Sequence changes in a minibinder against Apyc1

The target was the anti-Pycsar protein Apyc1 from Paenibacillus harenae.

Target sequence: MHIRMVGTGSAFAKKFDNNNALLEQDGCCLLIDCGITLPKALYQMGLAFPEIDAVLISHIHADHVGGLEEFAFQMMFKYNRKPVLFIADTLIEPLWEHTLRGGLTQDPLNKLEHFFDVRPIIANTETELFPGLRVKLLPTKHIPNKPSYSFLFNDRFFYSADMRFDKELLLRLADGGVQTIFHDCQLEEPGVVHASLNELLTLPESVQKKTWLMHYGDTIDQYQGRTGHMRIVEPQRRYEV

Starting binder sequence: RPLTPEELRDERLVERLRREWAEYRERHRRYGDDGDPDDPYGDRGSYETFFKFIEEFLKKHRR

A model of the two together, with the target as the first chain:
């Protein structure tokens, strides 16, 4: 598997695009989240929407779903295709009713399924997305009373999306054979809805060596050499995971 | 739950819309009206064409 972060920015970062990723396996391309900045960032990378075979959504915030309206319309207008949407079953109704309906509805088009090939996923079960690419959606804490998911790919690559610090989960994942962790990182204290850098620094060295920091603020350059054994994901750089 | 007759009619209308849009786009593309190939995200002509198509489609298929 190879991953490129389209952007590595926190929700309101200005120096980095939204924390969305392209995960590639055996000629298939998965977009992980589609935020407000994704369509322009994709264009700047020289990529077109049809090069994305499916989208996987972690949770409903603008930096993770805010580009889905443009994605749906571009695929319809220019290509007459429904993009595949992998999404936890718990997120489907709120995604349509509270986020996309207002912008996408145009008589007679008035359902999420009119724009996407919707593929519901049940959390804590393994789902094959493409040949050779499997995911388990792990419910993780982010915002109280809002469903949010992290991703375990092929039992070896953990992608946190947005989650609070959960040391026990990360230790279990490492003990379970996870080789690479991409984890969101709030640079400032205290961590409330994201793991803070200081919280992540409490991880054992062996776990830190597997961990790459993403979803960070504009001041990340001030933290070079201050991340312990953890590394910083560079936007648009290709990583083998 | 099974769809109502009205819901089934609506789904058939949407299926027809997508089929006719595919045909309309193909005719449009063949005559070079699809916009700039060097601007894959540009919607000049395509944006107007889609909304014009939708308006005409609804007039034709909905009384």
């Amino acid at each position: 598997m190879h991953i490129r972060m389209v952007g590595t920015g926190s929700a309101f970062a200005k120096k980095f695009d939204n924390n969305n990723a392209l995960l590639e396996q055996d000629g298939c391309c998965l977009l992980i989240d589609c935020g407000i900045t994704l369509p322009k960032a994709l264009y700047q990378m020289g990529l077109a929407f049809p090069e994305i075979d499916a989208v996987l959504i972690s949770h409903i915030h603008a930096d993770h779903v805010g580009g889905l309206e443009e994605f749906a319309f571009q695929m319809m207008f220019k290509y007459n295709r429904k993009p595949v949407l992998f999404i936890a079953d718990t997120l489907i109704e709120p995604l349509w009713e509270h986020t996309l309906r207002g912008g996408l509805t145009q008589d007679p088009l008035n359902k999420l399924e009119h724009f996407f090939d919707v593929r519901p996923i049940i959390a804590n079960t393994e789902t094959e997305l493409f040949p050779g690419l499997r995911v388990k959606l792990l419910p993780t804490k982010h915002i109280p009373n809002k469903p949010s998911y992290s991703f375990l790919f092929n039992d070896r690559f953990f992608y946190s999306a947005d989650m609070r610090f959960d040391k026990e989960l990360l230790l279990r994942l490492a003990d379970g054979g996870v080789q690479t962790i991409f984890h969101d990182c709030q640079l400032e204290e205290p961590g409330v809805v994201h793991a803070s850098l200081n919280e992540l620094l409490t991880l054992p060295e062996s776990v830190q060596k597997k961990t790459w920091l993403m979803h960070y603020g504009d001041t990340i350059d001030q933290y070079q050499g201050r991340t312990g054994h953890m590394r910083i994901v560079e936007p648009q750089r290709r990583y083998e995971v | 739950r099974p769809l109502t007759p009205e819901e089934l009619r609506d789904e058939r209308l949407v299926e027809r819309l997508r089929r006719e849009w595919a045909e309309y786009r193909e005719r449009h593309r063949r005559y070079g009206d699809d916009g700039d190939p060097d601007d894959p995200y540009g919607d000049r002509g395509s944006y107007e064409t889609f909304f014009k198509f939708i308006e005409e489609f609804l007039k034709k298929h909905r009384r």

All structures and outcomes were computed rather than measured, with each change judged from a predicted interface.

The first design was R18N+Y41M+G42D. In the binder's first helix, R18 lay against target M76 and K82 and hydrogen-bonded to target N80 and the H114 backbone. In the binder's loop, Y41 rested on target Y43 and G42 grazed target K78. The design scored far below the starting sequence, which remained the working design. It could not be placed reliably on the target, perhaps because asparagine was too short to span the contacts of R18.

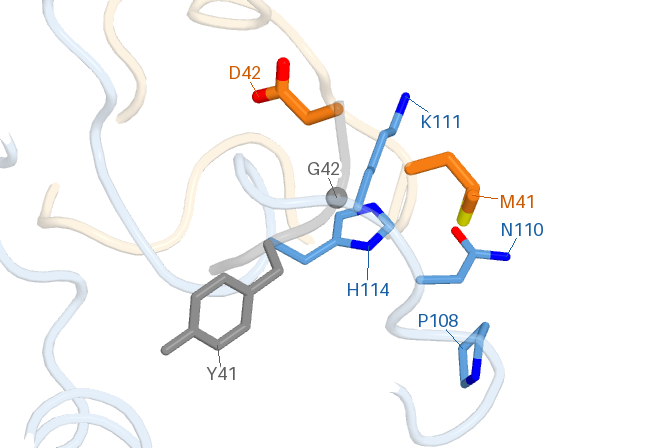
Y41M and G42D with target P108, N110, K111 and H114, the earlier binder superimposed, showing old side chains in gray, new in orange and target residues in blue. In every panel, a dashed line is a polar contact in that particular model; a bond that most other predictions lack is treated as absent in the text.

Next came D10T+R18Y, both in the first helix. D10 had no lasting target contact, while R18 reached target M76, N80, K82 and H114. The pair was predicted to be slightly beneficial and became the working design. Y18 still packed against target M76 and K82 and kept the backbone-mediated hydrogen bonds with N80 and H114, while T10 brushed target P108, N110 and H114. A ring tipped with a hydroxyl plausibly supplied both the packing and the hydrogen bonding of arginine, though either change could account for the gain.

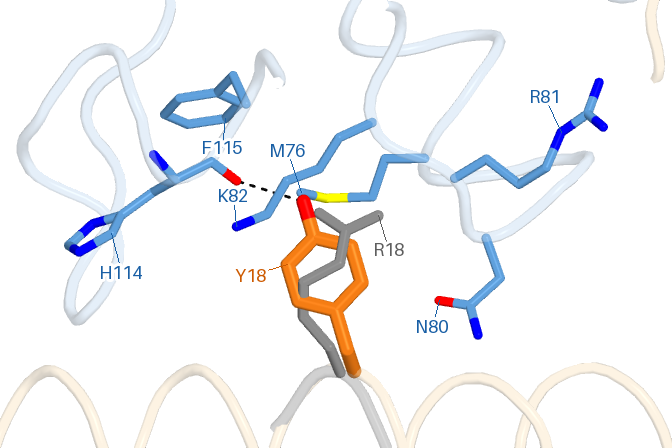
R18Y among target M76, N80, K82 and H114.

R25Q+S46N+Y47P altered both helices and the loop. R25 had leaned on target K78 and bonded to its backbone; S46 skimmed target F77, and Y47 packed against it. The result was computed to be neutral, and the changes were dropped. Q25 bonded to the target F77 backbone, P47 kept the F77 packing, and N46 made no steady contact. Binder R44 also approached target K78, a pairing of like charges that may have offset any benefit.

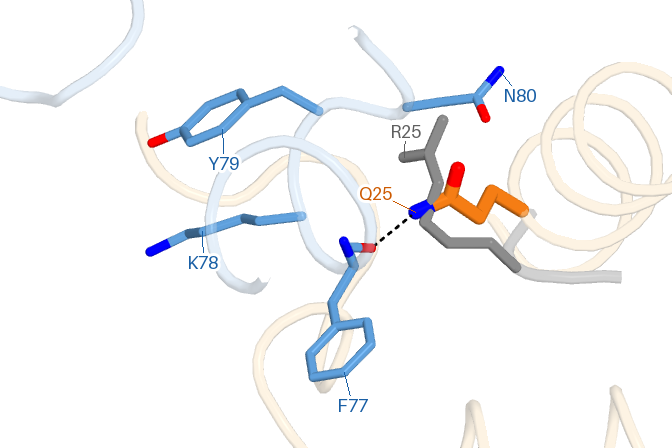
R25Q beside target F77, K78, Y79 and N80.

Y18Q+Y41F+S46L replaced the tyrosine spanning target M76, N80, K82 and H114, along with two loop residues that lightly touched target Q74 and F77, respectively. It underperformed the working design by a wide margin in silico, with no dependable binding mode. As with asparagine earlier, a small amide at position 18 may have offered too little packing surface.

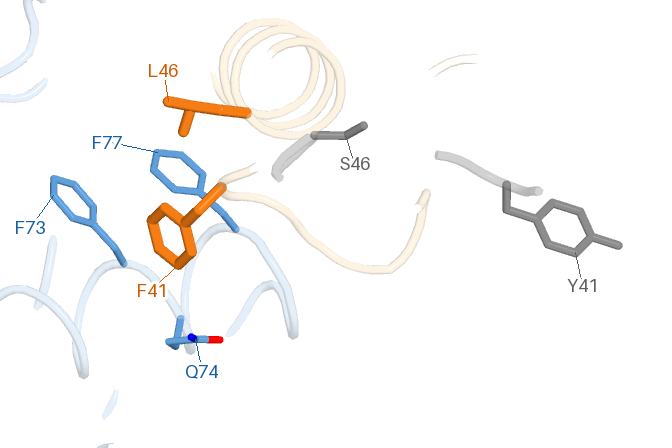
Y41F and S46L with target F73, Q74 and F77, the earlier binder superimposed.

In R25Q+I54L, the outgoing arginine had contacted target K78, and the isoleucine, in the second helix, had grazed target Q106, D107 and P108. This design scored level with the working design and was not kept. Q25 bonded to the backbone of target F77 and K78, L54 packed against target Q106, and the binder's loop gained backbone hydrogen bonds to target K78 and Y79. Binder L58 lost its packing on target D107, so gains and losses may have cancelled.

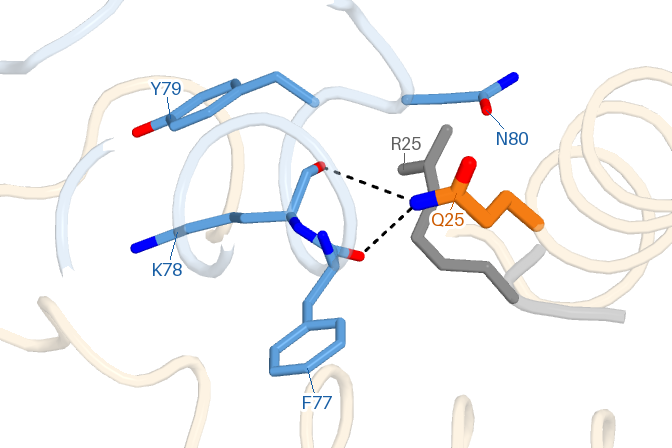
R25Q with the target stretch from F77 to N80.

V14Q+L17Y+W21L changed one face of the first helix. V14 had nestled against target P108, L109 and H114, and L17 against P108. W21 had covered target F77 and N80 while bonding to the M76 backbone. The combination was predicted to be strongly deleterious, and its placement was uncertain. A polar group at position 14, extra bulk at 17 and the loss of the indole at 21 could each have disturbed this largely nonpolar face.

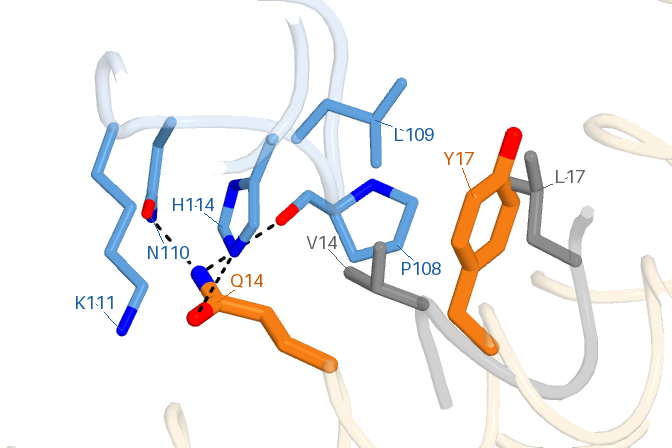
V14Q and L17Y with target P108, L109 and H114.

Y41E+G42E+F50L followed. In the loop, Y41 had only brushed target Q74 and G42 had no steady partner, whereas F50 in the second helix lay against target M76 and F77. The changes were predicted to be neutral and were set aside. Neither glutamate engaged the target, although binder P37 and D38 gained hydrogen bonds to target K78 and Y79, respectively. L50 retained both packing partners, suggesting that this position could use a large nonpolar side chain without a ring.

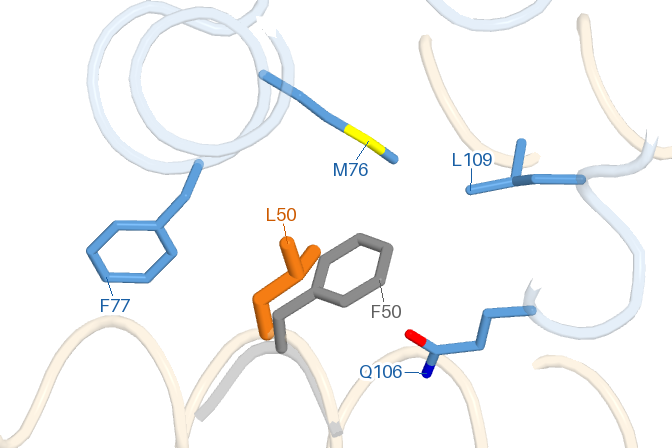
F50L near target M76, F77, Q106 and L109.

The next design was E11D+R25Q+G42S. E11, in the first helix, had formed a salt bridge with target K111 and a hydrogen bond to target H114; R25 contacted target K78, and G42 was unengaged. It was predicted to bind more tightly and became the working design. D11 kept both interactions, Q25 bonded to the target F77 backbone, and S42 stayed free of the target. Because R25Q had appeared in two neutral designs, the other changes may have mattered, perhaps through the lower flexibility of aspartate, but the contacts did not settle this.

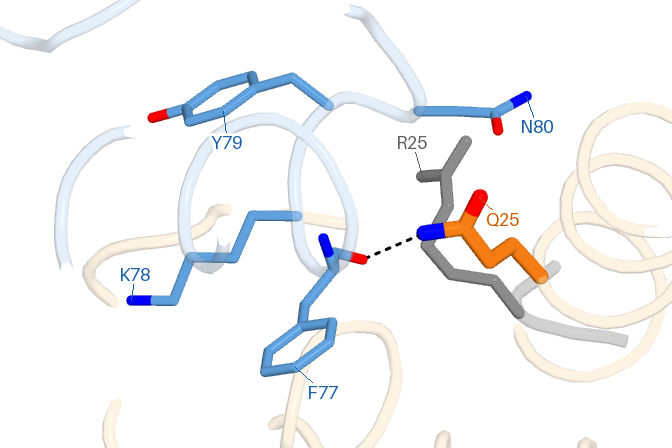
R25Q alongside target F77, K78 and Y79.

H28R+Y47P+F51N changed a first-helix histidine with no steady contact and two second-helix residues: Y47, which rested on target F77, and F51, which skimmed target Q106. The design scored slightly above the working design, and all three changes were carried forward. R28 remained unengaged, P47 packed against target F77, and N51 hydrogen-bonded to target Q106. Binder L17, P37 and P40 gained contacts with target L109, Y79 and Y43, respectively. Pairing an amide with the target glutamine may have helped, although that change was not tested alone.

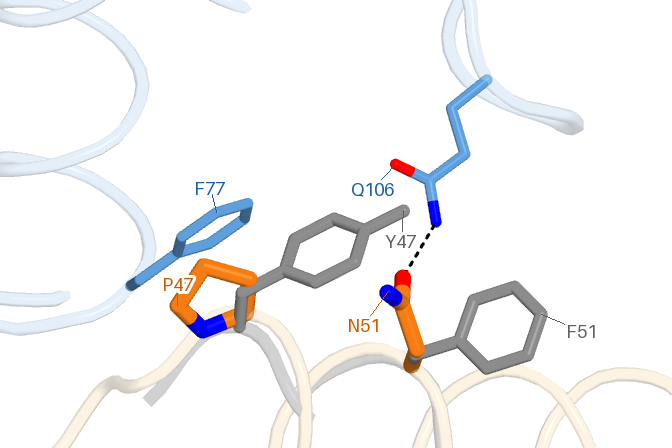
Y47P and F51N with target F77 and Q106.

Before G45W+F50T+I54F, loop residue G45 had grazed target F77 and K78, F50 had packed against target M76 and F77, and I54 against target P108. The design was computed to be highly unfavorable. All three new side chains touched target F77, with W45 also reaching F73 and F54 reaching Q106 and L109. However, T50 missed target M76, binder W21 lost its bond to the M76 backbone, and binder Y18 lost its packing on target N80. The added rings may have crowded the first helix out of position.

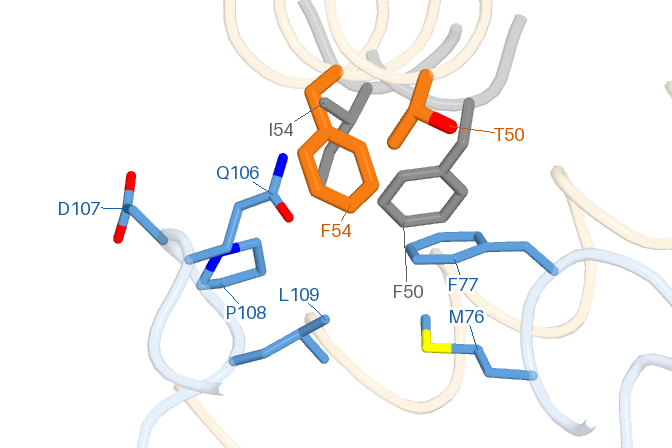
I54F and F50T among target M76, F77, Q106, P108 and L109.

L13M+W21I+P37F came next. L13 had rested on target P108, W21 had packed against target F77 and N80 and bonded to the M76 and F77 backbone, and the P37 backbone had bonded to target K78 and Y79. The design underperformed in silico. M13 kept its contact and I21 packed against target M76, F77 and N80, but F37 merely brushed target K78. Losing hydrogen bonds at positions 21 and 37 was a likely cause; isoleucine has no counterpart to the indole NH.

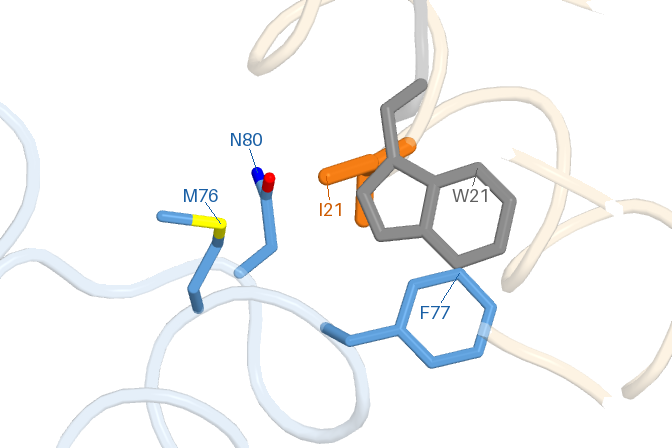
W21I beside target M76, F77 and N80.

L3Q+D11H+W21I again replaced the tryptophan at target M76, F77 and N80. Near the binder's N terminus, L3 had grazed target K111, while D11 had engaged target K111 and H114. This design was predicted to bind far more weakly than the working design. Neither Q3 nor H11 held a contact, I21 again packed without hydrogen bonding, and binder P37 lost its backbone bonds. The larger drop than in the previous design may reflect the additional loss of the salt bridge.

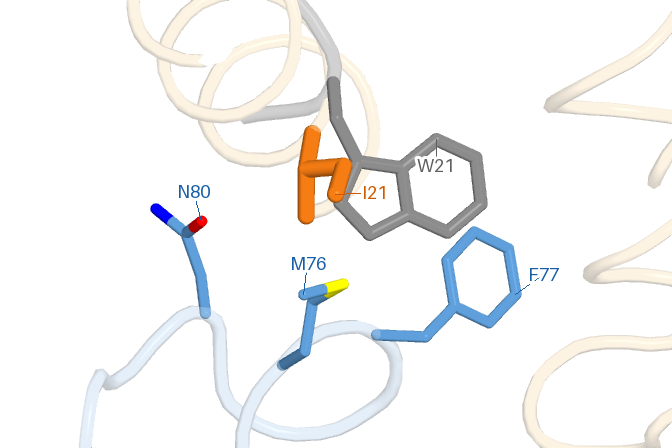
Target M76, F77 and N80 around the binder change W21I.

V14Y+G45W replaced the valine set against target P108, L109 and H114 and the glycine lying near target F77 and K78. The pair scored far below the working design and gave no trustworthy arrangement of the complex. Tyrosine was probably too large for the valine's niche, although G45W had also appeared in an earlier strongly unfavorable design.

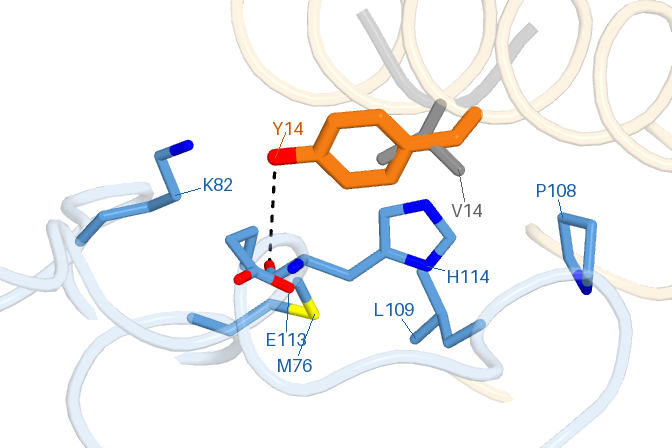
V14Y among target M76, P108, L109 and H114.

L13Y+L17M+I54N changed three helical residues that all packed against target P108, with L17 also reaching target M76 and L109. The outcome was computed to be very unfavorable, and the binder's position was unresolved. Proline offers a mainly nonpolar surface, so reshaping the aliphatic cluster around it and adding an amide may have spoiled the fit.

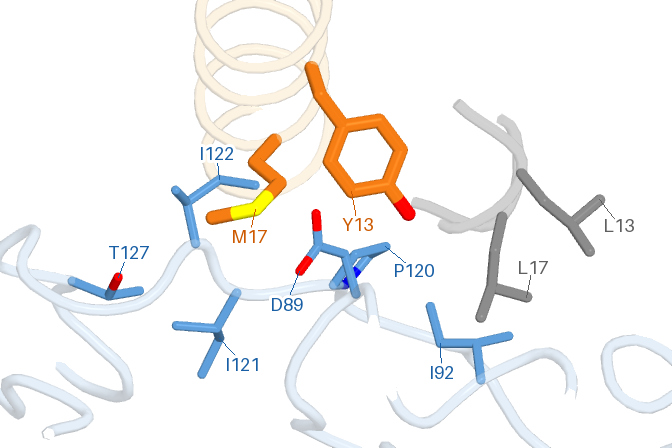
L17M and L13Y with target D89, I92, P120 and I122, the earlier binder superimposed.

In P37T+S42V+P47G, the outgoing P37 had made backbone bonds to target K78 and Y79, S42 had no steady partner, and P47 had rested on target F77. The design was predicted to be deleterious. T37 lost contact and G47 scarcely reached target F77, while V42 gained a backbone bond to target K78, and binder P40 shifted from target Y43 to A48. Removing two prolines may have loosened the loop and the start of the second helix.

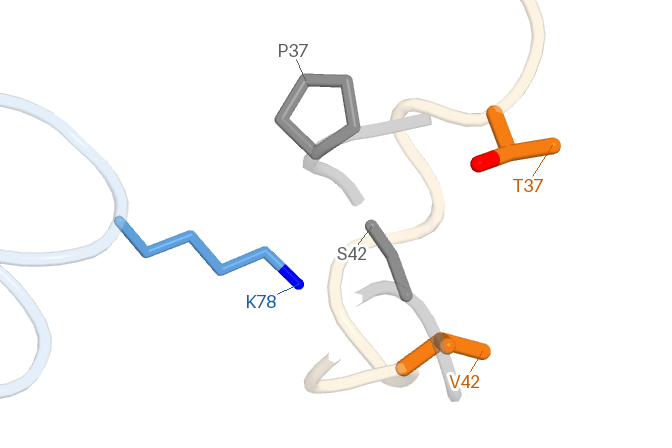
P37T and S42V with target K78, the earlier binder superimposed.

Y18W+G45F+N51L altered the tyrosine spanning target M76, N80, K82 and H114, the glycine near target F77 and K78, and the asparagine bonded to target Q106. It scored below the working design. W18 added packing on target R81 but lost the backbone bond with N80, F45 lay against target K78, and L51 only grazed target Q106. Binder P37 also lost its backbone bonds. The extra packing and new bonds from binder Q25 and R29 to target K78 apparently did not compensate.

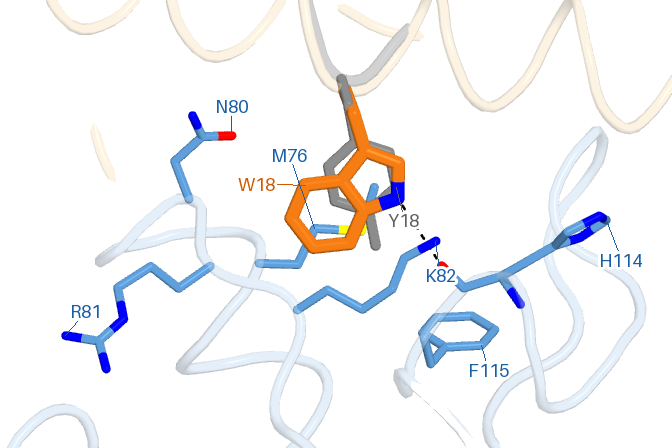
Y18W among target M76, N80, R81, K82 and H114.

R44W+F50T+N51Y replaced a loop arginine that brushed target K78, the phenylalanine on target M76 and F77, and the asparagine paired with target Q106. The design slightly underperformed in silico. W44 packed against target K78 and bonded to its backbone, T50 kept only target F77, and Y51 covered target F77 and Q106. As in the other F50T design, binder W21 lost its bond to target M76, hinting that bulk at position 50 supported the tryptophan. The new aromatic contacts may have softened the loss.

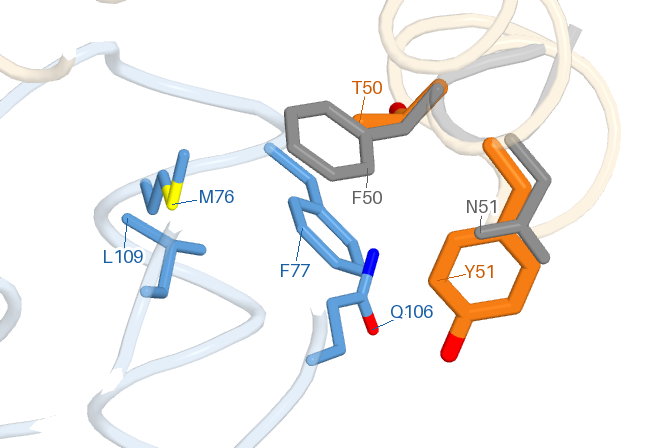
F50T and N51Y with target M76, F77, Q106 and L109.

T10Y+D11Y+Y18F changed three first-helix residues around target H114. T10 had brushed it, D11 had bonded to it while pairing with target K111, and Y18 had bonded to its backbone. The design was predicted to bind much more weakly, and no reliable complex emerged. Losing the carboxylate at position 11 and the hydroxyl at 18 probably removed polar anchors, though bulk at 10 could also have contributed.

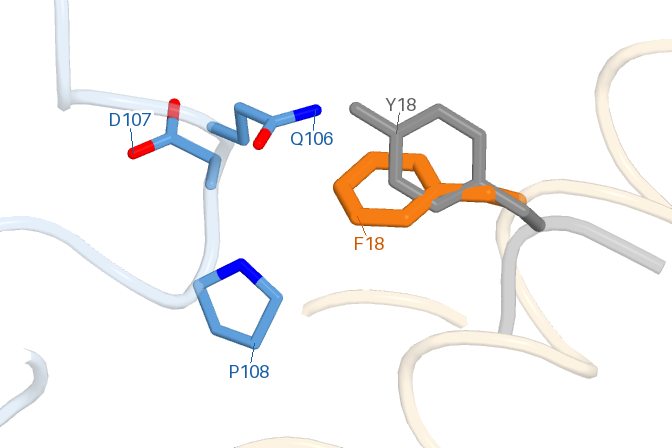
Y18F with target Q106, D107 and P108, the earlier binder superimposed.

The best design overall carried D10T+E11D+R18Y+R25Q+H28R+G42S+Y47P+F51N. It scored far above the starting sequence, and its interface was predicted with moderate confidence.

Final binder sequence: RPLTPEELRTDRLVERLYREWAEYQERRRRYGDDGDPDDPYSDRGSPETFNKFIEEFLKKHRR

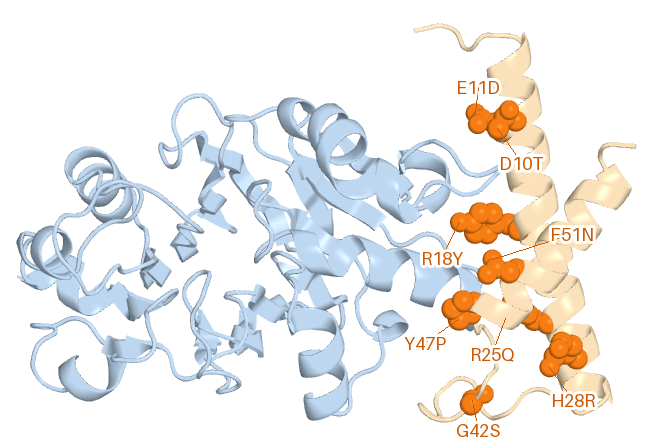
The final complex, with the target pale blue, the binder pale orange and side chains that differ from the start as orange spheres.

The predictions favored a binder whose first helix joined two target patches, M76 to K82 and Q106 to H114. Around target P108 and L109, they favored aliphatic side chains, supplied by binder L13, V14 and L17 with I54 and L58 from the second helix. At the other patch, they favored side chains able both to pack and to hydrogen-bond: tyrosine at binder position 18, where arginine also served, and tryptophan at 21. Target M76 and F77 were suited by phenylalanine or leucine at binder position 50, and F77 by proline or tyrosine at 47.

Around this core, the preferred design had an acid at position 11 for target K111 and H114, Q25 for the target F77 backbone, N51 for target Q106, and loop residue P37 beside target K78 and Y79. Its R62 paired with target D107 but was never varied. Because changes always came in groups, these individual preferences remained inferences. The predictions disfavored designs with small amides at position 18, aliphatic residues at 21, polar or bulky replacements around target P108, large rings at 45, no acid at 11, or no proline at 37. Extra packing generally did not make up for losing the hydrogen bonds of the first helix.